Building a Binder for Molybdenum Cofactor Guanylyltransferase: A Trial-by-Trial Workshop

The surface that the binder covers is mostly nonpolar. Two target strands form its middle, a helix runs along one side, and loops and a second helix fill in the edges. The target is molybdenum cofactor guanylyltransferase from Magnetococcus marinus, an enzyme that attaches a guanine nucleotide to the molybdenum cofactor. The binder is a minibinder of 76 residues. Every structure and every outcome here is computed; nothing has been measured, so whether any of these designs really binds is unknown.

Target sequence: MLLWKGIPLWQHVFTRMAPQVASLTLLYSGNPTIFPEGLPITADLRRGHLGPLAGVETALTRMRTEWLFTAPVDLPLLPRDCVAQMALRAKQGDVLVVCAESCNRIHGTVALWHRKVLPNVQQALDEKRYGVLDFLRQTGFATCSFMRRDDGVDPFLNLNRPEDFQHLPKD
Starting binder sequence: NDSDGAMIVASLYLDPSGIIQTLANTPVLKDPKNREIAKRLAEKNGKSFRVVDVPVDEEEARQQASFLKWMAKLLK

Co-folded model of the target and the binder:
């Protein structure tokens, strides 16, 4: 488990997300004992580690609000107002998914999902179509663009390796 | 990081203004002490606090209780 400033990446993301949401759960199909006792964790409903769409299906099945938010746990710079910015786009009512975009990349796993999208997700999984971006292109989606931070860093920077940490801001 | 595959998923009530944190009125929030704690945590993050009466099942109520406990711990 990678640490930044002595704190696991998931905890950085949790802390940034908690004030923006009504409830939060980790979706994790591995050994849950690597996380602290009592942390809300659930596994994908479908067996086989089928990718992020299976996680979205599980969330849409288990949670009952009209909209859900997803994000990978390796985005420690996730904006503290990202849900509000994406909600502005979602309120136009013309799409079932809003994805974050930055640095000319669509982040298909940083997204708001309307629960009406669940049948489309289930159909893709039943047909063994697991690609998130292909799903979004077929279903229709909107983007919400985010600028680089004042320090020039992508707010959706993934931290996959220790060398990725050298350019992170102190705060 | 070998892609442990972990993802955060969250329920929410859309607020484009970003100044309101809305929570469902679950059993843990029906206790005034817990409601006051949740309100203070929202205010620490620059938000007003609102509770809505919507149907929730036992699993959702349990997940929210755990979430509030961790929010209080991590956001001190």
């Amino acid at each position: 488990m990678l640490l930044w400033k002595g704190i696991p990446l998931w905890q950085h993301v949790f802390t940034r997300m908690a004030p923006q949401v009504a409830s939060l759960t980790l979706l994790y199909s591995g050994n849950p004992t690597i996380f602290p006792e009592g942390l809300p964790i659930t596994a994908d409903l479908r067996r086989g580690h089928l990718g992020p769409l299976a996680g979205v299906e599980t969330a849409l099945t288990r949670m009952r609000t009209e909209w859900l938010f997803t994000a990978p746990v390796d985005l420690p710079l996730l904006p503290r107002d990202c849900v509000a910015q994406m909600a502005l786009r979602a309120k136009q009512g013309d799409v079932l998914v809003v994805c974050a975009e930055s640095c000319n990349r669509i982040h298909g796993t940083v997204a708001l999902w309307h629960r009406k999208v669940l049948p489309n997700v289930q159909q893709a999984l039943d047909e063994k179509r697991y690609g998130v971006l292909d799903f979004l292109r077929q279903t229709g989606f909107a983007t919400c663009s985010f600028m680089r931070r004042d320090d020039g860093v992508d707010p959706f920077l993934n931290l996959n390796r220790p060398e990725d940490f050298q350019h992170l801001p102190k705060d | 990081n070998d892609s442990d595959g972990a993802m955060i998923v969250a329920s929410l009530y859309l607020d484009p203004s970003g100044i309101i944190q809305t929570l469902a009125n679950t059993p843990v929030l029906k206790d005034p002490k817990n409601r006051e704690i949740a309100k203070r945590l929202a205010e620490k993050n620059g938000k007003s606090f609102r509770v809505v009466d919507v149907p929730v099942d036992e699993e959702e109520a349990r997940q929210q209780a755990s979430f509030l406990k961790w929010m209080a711990k991590l956001l001190k």

In the starting model, the binder's first strand, Met7 to Ser11, makes backbone hydrogen bonds with both target strands: Ala22, Ser23, Thr25 and Leu27 on one, Phe69 and Ala71 on the other. The binder's last helix places Phe67, Trp70 and Leu74 near the target's Phe14. Binder loop residues Leu12, Leu14 and Pro16 reach toward the target's Trp67, Ala87 and Lys91. Each trial below makes one or two swaps in the best design so far. Try to guess each outcome before reading the prediction.

1. Is N1S, in the loop at the start of the binder, tolerated without loss of affinity? Prediction: no, some affinity is lost, and the starting design stays the best so far. Asn1 only grazes the target's Leu2, and Ser1 has no steady contact at all. Farther away, binder Phe67 loses Val21 and Ala22, while binder Trp70 gives up a hydrogen bond to the backbone of Gly38 and gains Trp10. So little happens at position 1 itself that the contacts there do not explain the drop.

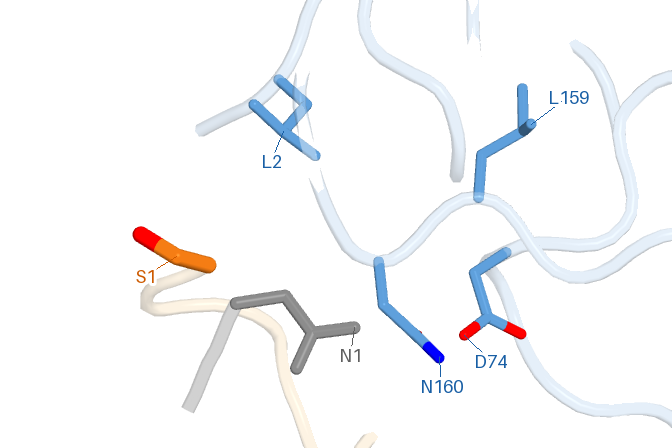
Close-up of N1S, with the old side chain in gray, the new one in orange and target residues Leu2, Asp74, Leu159 and Asn160 in blue. Throughout, dashed lines are the polar contacts of just the one model drawn; the discussion ignores those that don't recur across predictions.

2. Is S11V, at the end of the binder's first strand, likely to hurt the interaction with the target? Prediction: yes, it likely hurts it badly, and the swap is dropped. Ser11 pairs through its backbone with the target's Ala22 and Ser23, its side chain hydrogen-bonds to the backbone of Ser23, and it touches Met63 and Thr65. Val11 cannot be placed with confidence in the model. A likely reason is that valine's nonpolar side chain cannot replace serine's hydrogen bond.

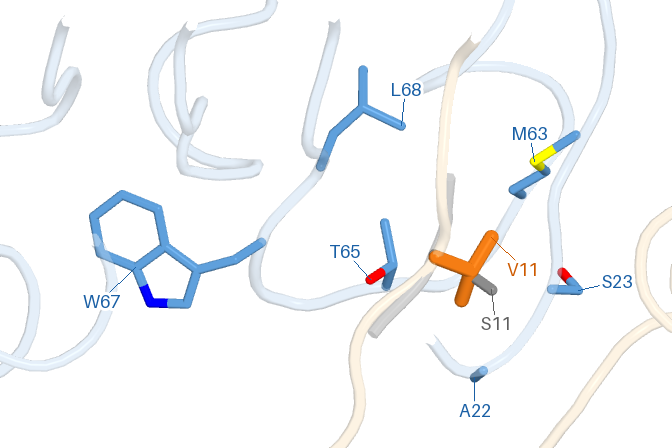
Close-up of S11V beside target residues Ala22, Ser23, Met63, Thr65, Trp67 and Leu68.

3. Assess whether F67V, on the binder's last helix, damages binding to the target. Prediction: it does; binding suffers heavily, and Phe67 stays. Phe67 lies against the target's Phe14, Ala18, Val21, Ala22, Ser23 and Leu24. Val67 keeps only Phe14 and Leu24. The smaller side chain probably leaves too much of this nonpolar patch uncovered, and new contacts elsewhere, such as binder Ile8 with Met17, do not make up for it in the prediction.

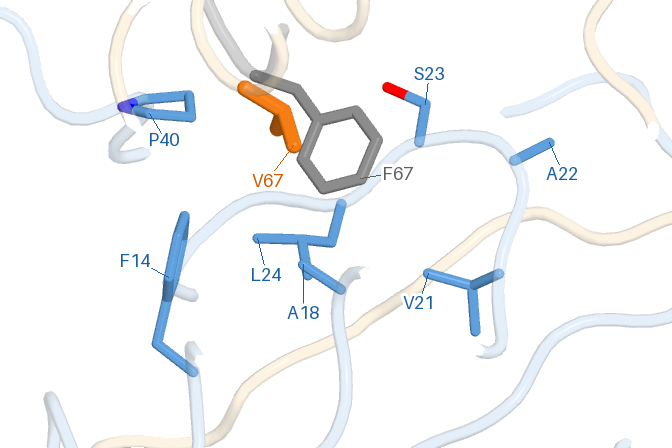
Close-up of F67V with target residues Phe14, Ala18, Val21, Ala22, Ser23, Leu24 and Pro40.

4. After E59K, near the start of the same helix, does the binder attach to the target better than before? Prediction: no, it attaches far less well, and Glu59 is kept. Glu59 forms a salt bridge with the target's Arg62. Lys59 puts a second positive charge close to that arginine, so attraction probably gives way to repulsion. An added backbone hydrogen bond between binder Leu12 and the target's Trp67 does not rescue the design.

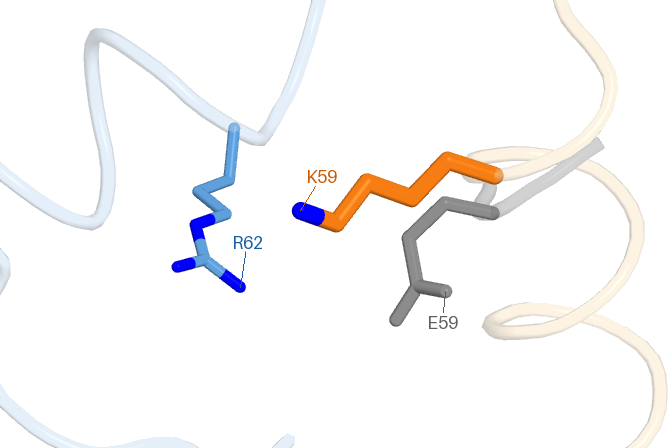
Close-up of E59K and the target's Arg62.

5. Is K47M, in a binder loop, tolerated without loss of affinity? Prediction: no, much affinity is lost, and Lys47 remains. In the starting model Lys47 rests against the target's Pro19, while Met47 has no position the model is sure of. Methionine lacks lysine's charge, which may matter here, but one contact with a proline hardly accounts for so large a drop.

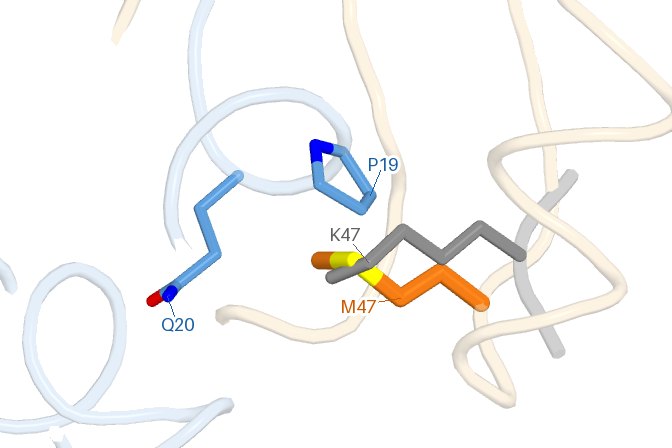
Close-up of K47M near target residues Pro19 and Gln20.

6. Is L41F, on the binder's first helix, likely to hurt the interaction with the target? Prediction: no, it should actually help, and the design with Phe41 becomes the best so far. Leu41 has no steady contact with the target, whereas Phe41 reaches Ala18 and Pro19. The larger aromatic ring probably covers nonpolar surface that leucine leaves open. The gain comes despite losses elsewhere: binder Phe67 leaves Val21, and Trp70 loses Pro36 and its hydrogen bond to the backbone of Gly38.

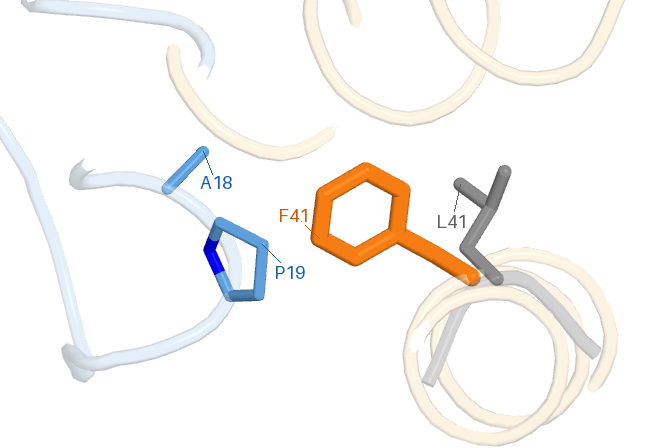
Close-up of L41F against target residues Ala18 and Pro19.

7. Assess whether Q21F, on the binder's second strand, damages binding to the target. Prediction: it doesn't; binding is about stable, and without a gain the swap is not carried forward. Gln21's side chain hydrogen-bonds to the backbone of the target's Ala18 and Val21 and also touches Pro19. Phe21 keeps only the Pro19 contact. Aromatic contact with the proline may roughly offset the lost hydrogen bonds. Binder Lys47 also gains a hydrogen bond to the backbone of Pro19, while Glu60 loses one to the backbone of Arg64.

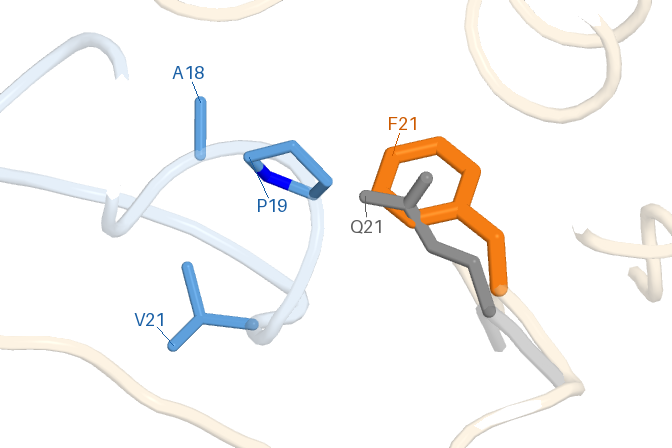
Close-up of Q21F with target residues Ala18, Pro19 and Val21.

8. After G18L, in the loop that follows the binder's first strand, does the binder attach to the target better than before? Prediction: no, it attaches much less well, and Gly18 stays. Gly18 just brushes the target's Ala84, and Leu18 makes a fuller contact with it. Meanwhile, neighboring binder residues lose ground: Leu12 its backbone hydrogen bond to Thr65, Leu14 its contact with Lys91, and Pro16 its contact with Leu88. The bulkier side chain may disturb this loop, at a cost greater than the one contact it adds.

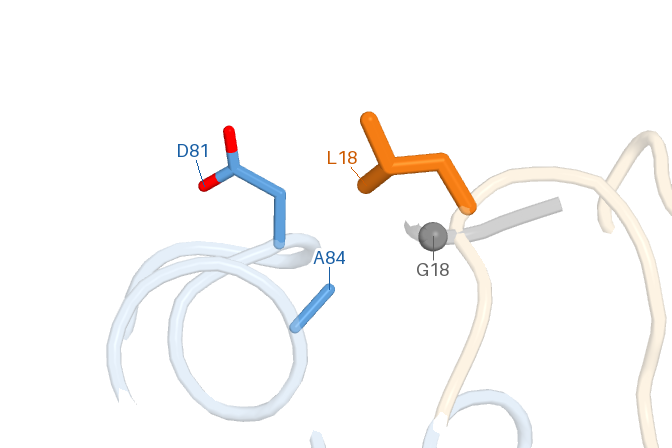
Close-up of G18L near target residues Asp81 and Ala84.

9. Is the pair M7G and L14Q, one swap in the binder's first strand and one in the loop after it, tolerated without loss of affinity? Prediction: no, affinity falls sharply, and neither swap is kept. Met7 touches the target's Leu27, Gly55 and Thr70; Gly7 keeps only the backbone pairing with Leu27. Leu14 lies on Trp67, Ala87, Lys91 and Leu112, while Gln14 merely grazes Glu66. Both swaps remove nonpolar contact, which probably costs binding, but the trial cannot say which one matters more.

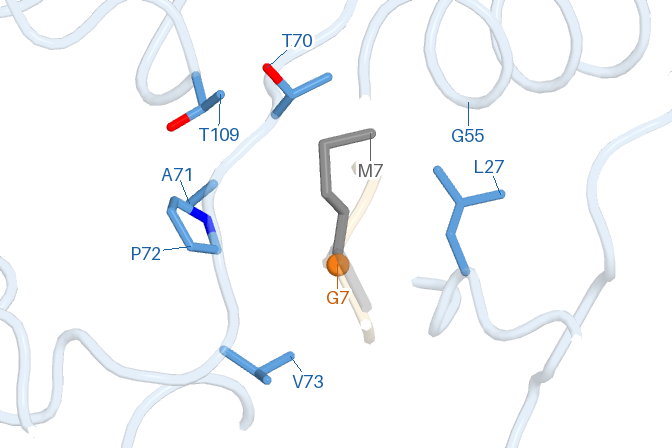
Close-up of M7G with target residues Leu27, Gly55, Thr70, Ala71, Pro72, Val73 and Thr109.

10. Is the pair S11D and T22W, on the binder's first and second strands, likely to hurt the interaction with the target? Prediction: yes, it likely hurts it severely, and both swaps are dropped. Asp11 still touches the target's Met63 and Thr65 and hydrogen-bonds to the backbone of Arg64, but every hydrogen bond that Ser11 makes with Ala22 and Ser23 is gone. Trp22 gains Ala22, Arg64 and Thr65, where Thr22 has only a faint contact with Ala22. The lost strand pairing is a plausible cause, though the two swaps are not separated.

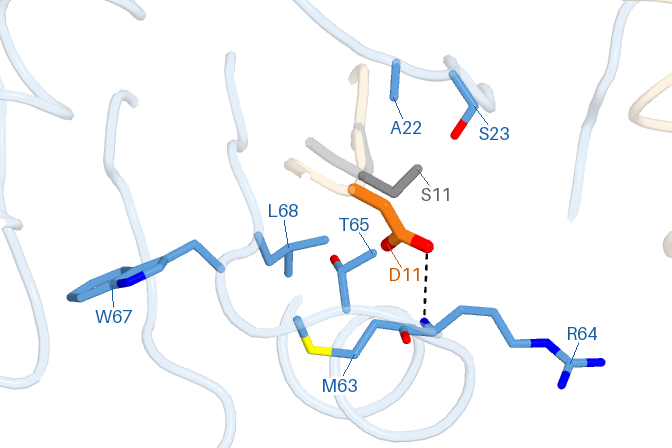
Close-up of S11D with target residues Ala22, Ser23, Met63, Arg64, Thr65, Trp67 and Leu68.

11. Assess whether F41Y, at the position changed in trial 6, damages binding to the target. Prediction: it does; binding suffers greatly, and Phe41 stays. Tyr41 touches the same target residues as Phe41, Ala18 and Pro19, so the contacts do not explain the result. The swap adds just one hydroxyl group, and a polar group may be unwelcome beside this nonpolar surface.

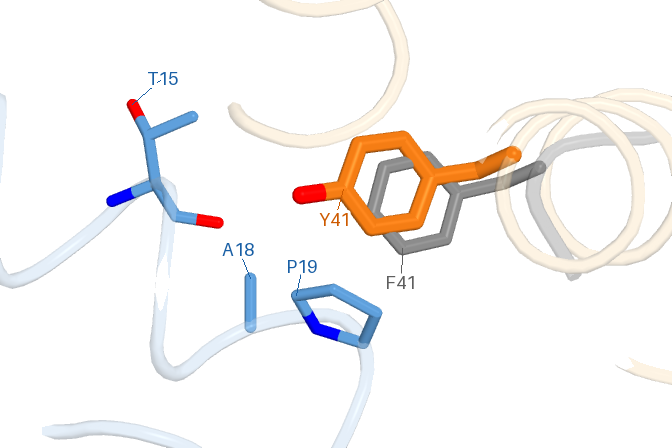
Close-up of F41Y with target residues Thr15, Ala18 and Pro19.

12. After S11Y, on the binder's first strand, does the binder attach to the target better than before? Prediction: no, it attaches far less well, and Ser11 is kept. Ser11 pairs with the target's Ala22 and Ser23 through its backbone and adds side-chain hydrogen bonds to Ser23. Tyr11 has no reliable placement in the model. Tyrosine also carries a hydroxyl, but its side chain is much larger and probably cannot take serine's place.

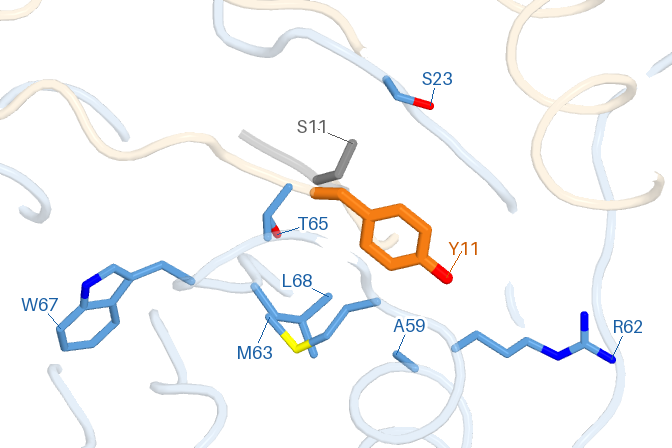
Close-up of S11Y with target residues Ser23, Ala59, Arg62, Met63, Thr65, Trp67 and Leu68.

13. Is the pair Q21L and F41Y, on the binder's second strand and first helix, tolerated without loss of affinity? Prediction: no, a great deal of affinity is lost, and the best design so far is unchanged. Gln21's hydrogen bonds to the backbone of the target's Ala18 and Val21 disappear, and Leu21 only skims Ala18, Pro19 and Val21. Tyr41 still touches Ala18 and Pro19. F41Y alone already gives a large predicted loss in trial 11, so it may account for this one, and the effect of Q21L stays open.

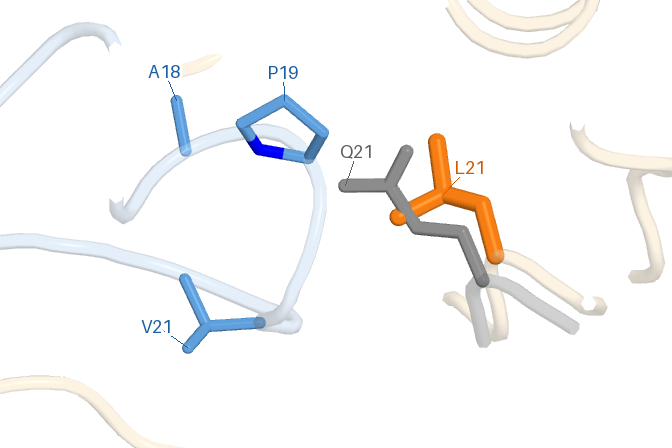
Close-up of Q21L with target residues Ala18, Pro19 and Val21.

14. Is D2P, in the binder's opening loop, likely to hurt the interaction with the target? Prediction: no, the interaction probably stays about the same, and Asp2 is retained. Asp2 lies at the fringe, with a faint contact to the target's Tyr28. Pro2 makes a backbone hydrogen bond to that tyrosine, yet the prediction shows no clear benefit. Asp2's negative charge therefore seems to matter little here.

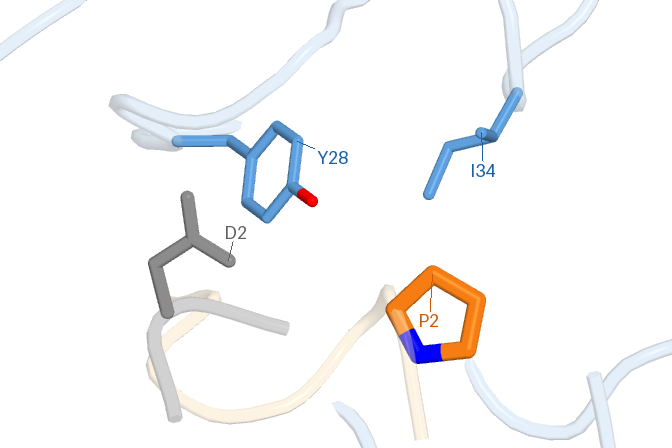
Close-up of D2P, with the old binder laid onto the new pose, near target residues Tyr28 and Ile34.

15. Assess whether A10K, in the middle of the binder's first strand, damages binding to the target. Prediction: it does; binding suffers severely, and Ala10 stays. Ala10 sits against the target's Val21 and Leu24 while its backbone pairs with Phe69. Lys10 cannot be placed with confidence. A long, charged side chain is probably a poor match for such a tight, nonpolar spot.

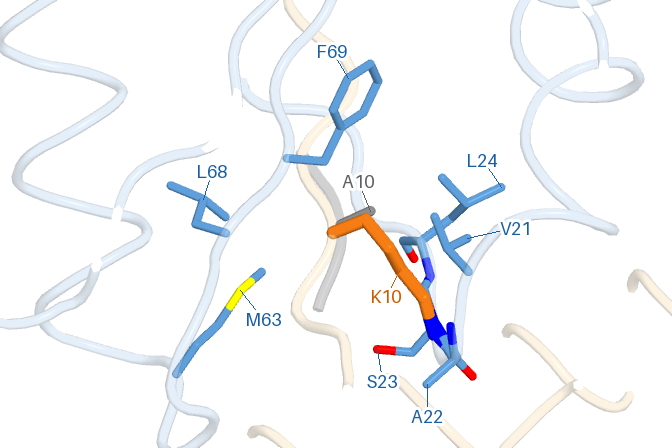
Close-up of A10K with target residues Val21, Ala22, Ser23, Leu24, Met63, Leu68 and Phe69.

16. After L12E, just past the binder's first strand, does the binder attach to the target better than before? Prediction: no, it attaches much less well, and Leu12 is kept. Leu12 touches the target's Val21, Trp67, Leu68, Phe69 and Leu112, and its backbone hydrogen-bonds to Thr65. Glu12 keeps Trp67 and Leu112 and adds Val83, but loses the rest. Placing a negative charge among these nonpolar residues is probably costly.

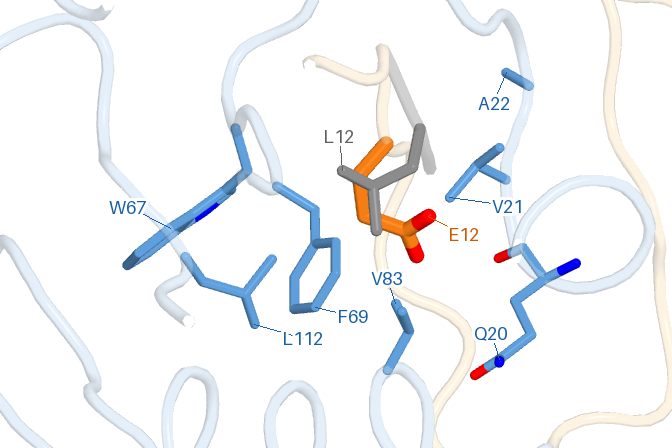
Close-up of L12E with target residues Gln20, Val21, Ala22, Trp67, Phe69, Val83 and Leu112.

17. Is the pair I8L and A10G, both on the binder's first strand, tolerated without loss of affinity? Prediction: yes, and affinity even improves, so both swaps join Phe41 in the new best design so far. Leu8 keeps Ile8's contacts with the target's Val13, Phe14, Met17, Leu24 and Val73, adds Leu26, and still pairs with Ala71. Gly10 gives up Val21 and Leu24 but keeps its backbone pairing with Phe69. Leucine's extra nonpolar contact may help, but the trial does not show how much each swap contributes.

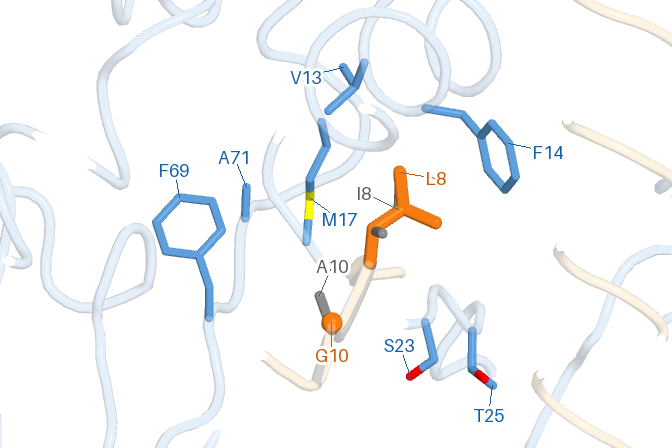
Close-up of I8L and A10G with target residues Val13, Phe14, Met17, Ser23, Thr25, Phe69 and Ala71.

18. Is the pair D15N and L74V, in a binder loop and on its last helix, likely to hurt the interaction with the target? Prediction: yes, it likely hurts it badly, and neither swap is carried forward. Leu74 lies on the target's Phe14, and the shorter Val74 reaches nothing steadily, which may be part of the cause. Asp15 only grazes Ala84 and Ala87, and Asn15 only Ala87. Binder Ala6 also loses its backbone pairing with Val73. The two swaps are not tested apart.

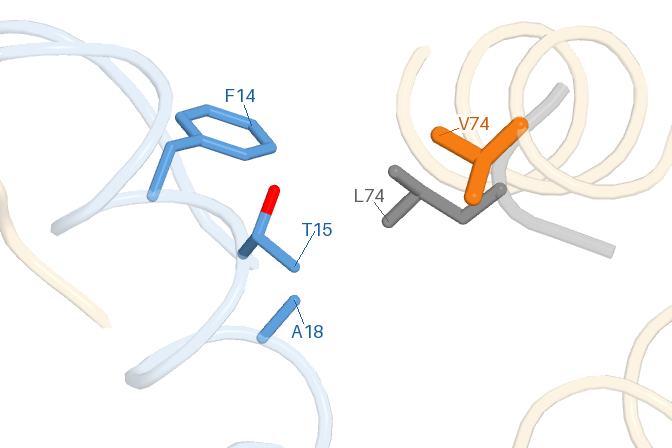
Close-up of L74V with target residues Phe14, Thr15 and Ala18.

The overall best is the design from trial 17, which carries L41F, I8L and A10G. It is predicted to bind far better than the starting design, and its modelled interface is confident.

Final binder sequence: NDSDGAMLVGSLYLDPSGIIQTLANTPVLKDPKNREIAKRFAEKNGKSFRVVDVPVDEEEARQQASFLKWMAKLLK

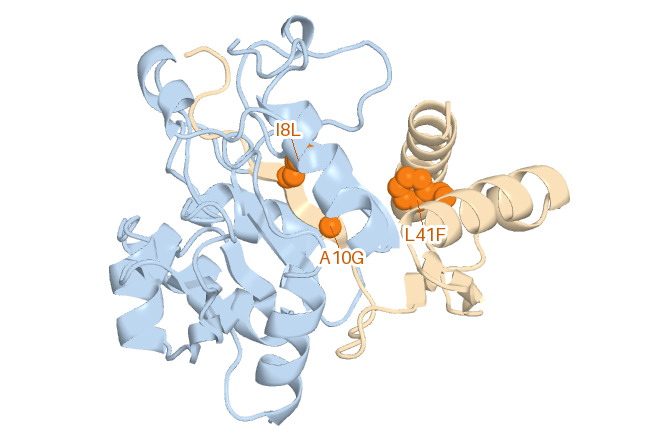
The whole final complex, with the target in pale blue, the binder in pale orange and the side chains that differ from the start shown as orange spheres.

What this target wants from a binder

The predictions favor a first strand that pairs with both target strands and carries side chains matched to each spot. Position 11 should stay serine: valine and tyrosine each do far worse alone, and aspartate does so alongside T22W. Position 10 needs something small, alanine or glycine, and not lysine. Position 8 suits a nonpolar residue, with leucine perhaps better than isoleucine, though that swap is only tried together with A10G. Just beyond the strand, position 12 should be leucine and not a charged glutamate.

Facing the target's helix, the predictions favor aromatic rings without added polarity. Phe41 outdoes both leucine and tyrosine beside Ala18 and Pro19, and Phe67 is worth far more than valine. Position 21 is more forgiving, since glutamine and phenylalanine come out about equal; leucine there is never tested alone.

Charge matters where it meets charge. Glu59 should remain acidic opposite the target's Arg62, and Lys47 should remain lysine, although its contacts do not fully show why. Gly18 is best left without a side chain.

Other lessons are less certain. Keeping Met7, Leu14 and Leu74 nonpolar and full-sized looks sensible, but each is changed only as part of a losing pair. At the binder's very start, position 2 accepts proline without clear gain or loss, while N1S does worse for reasons the contacts do not reveal.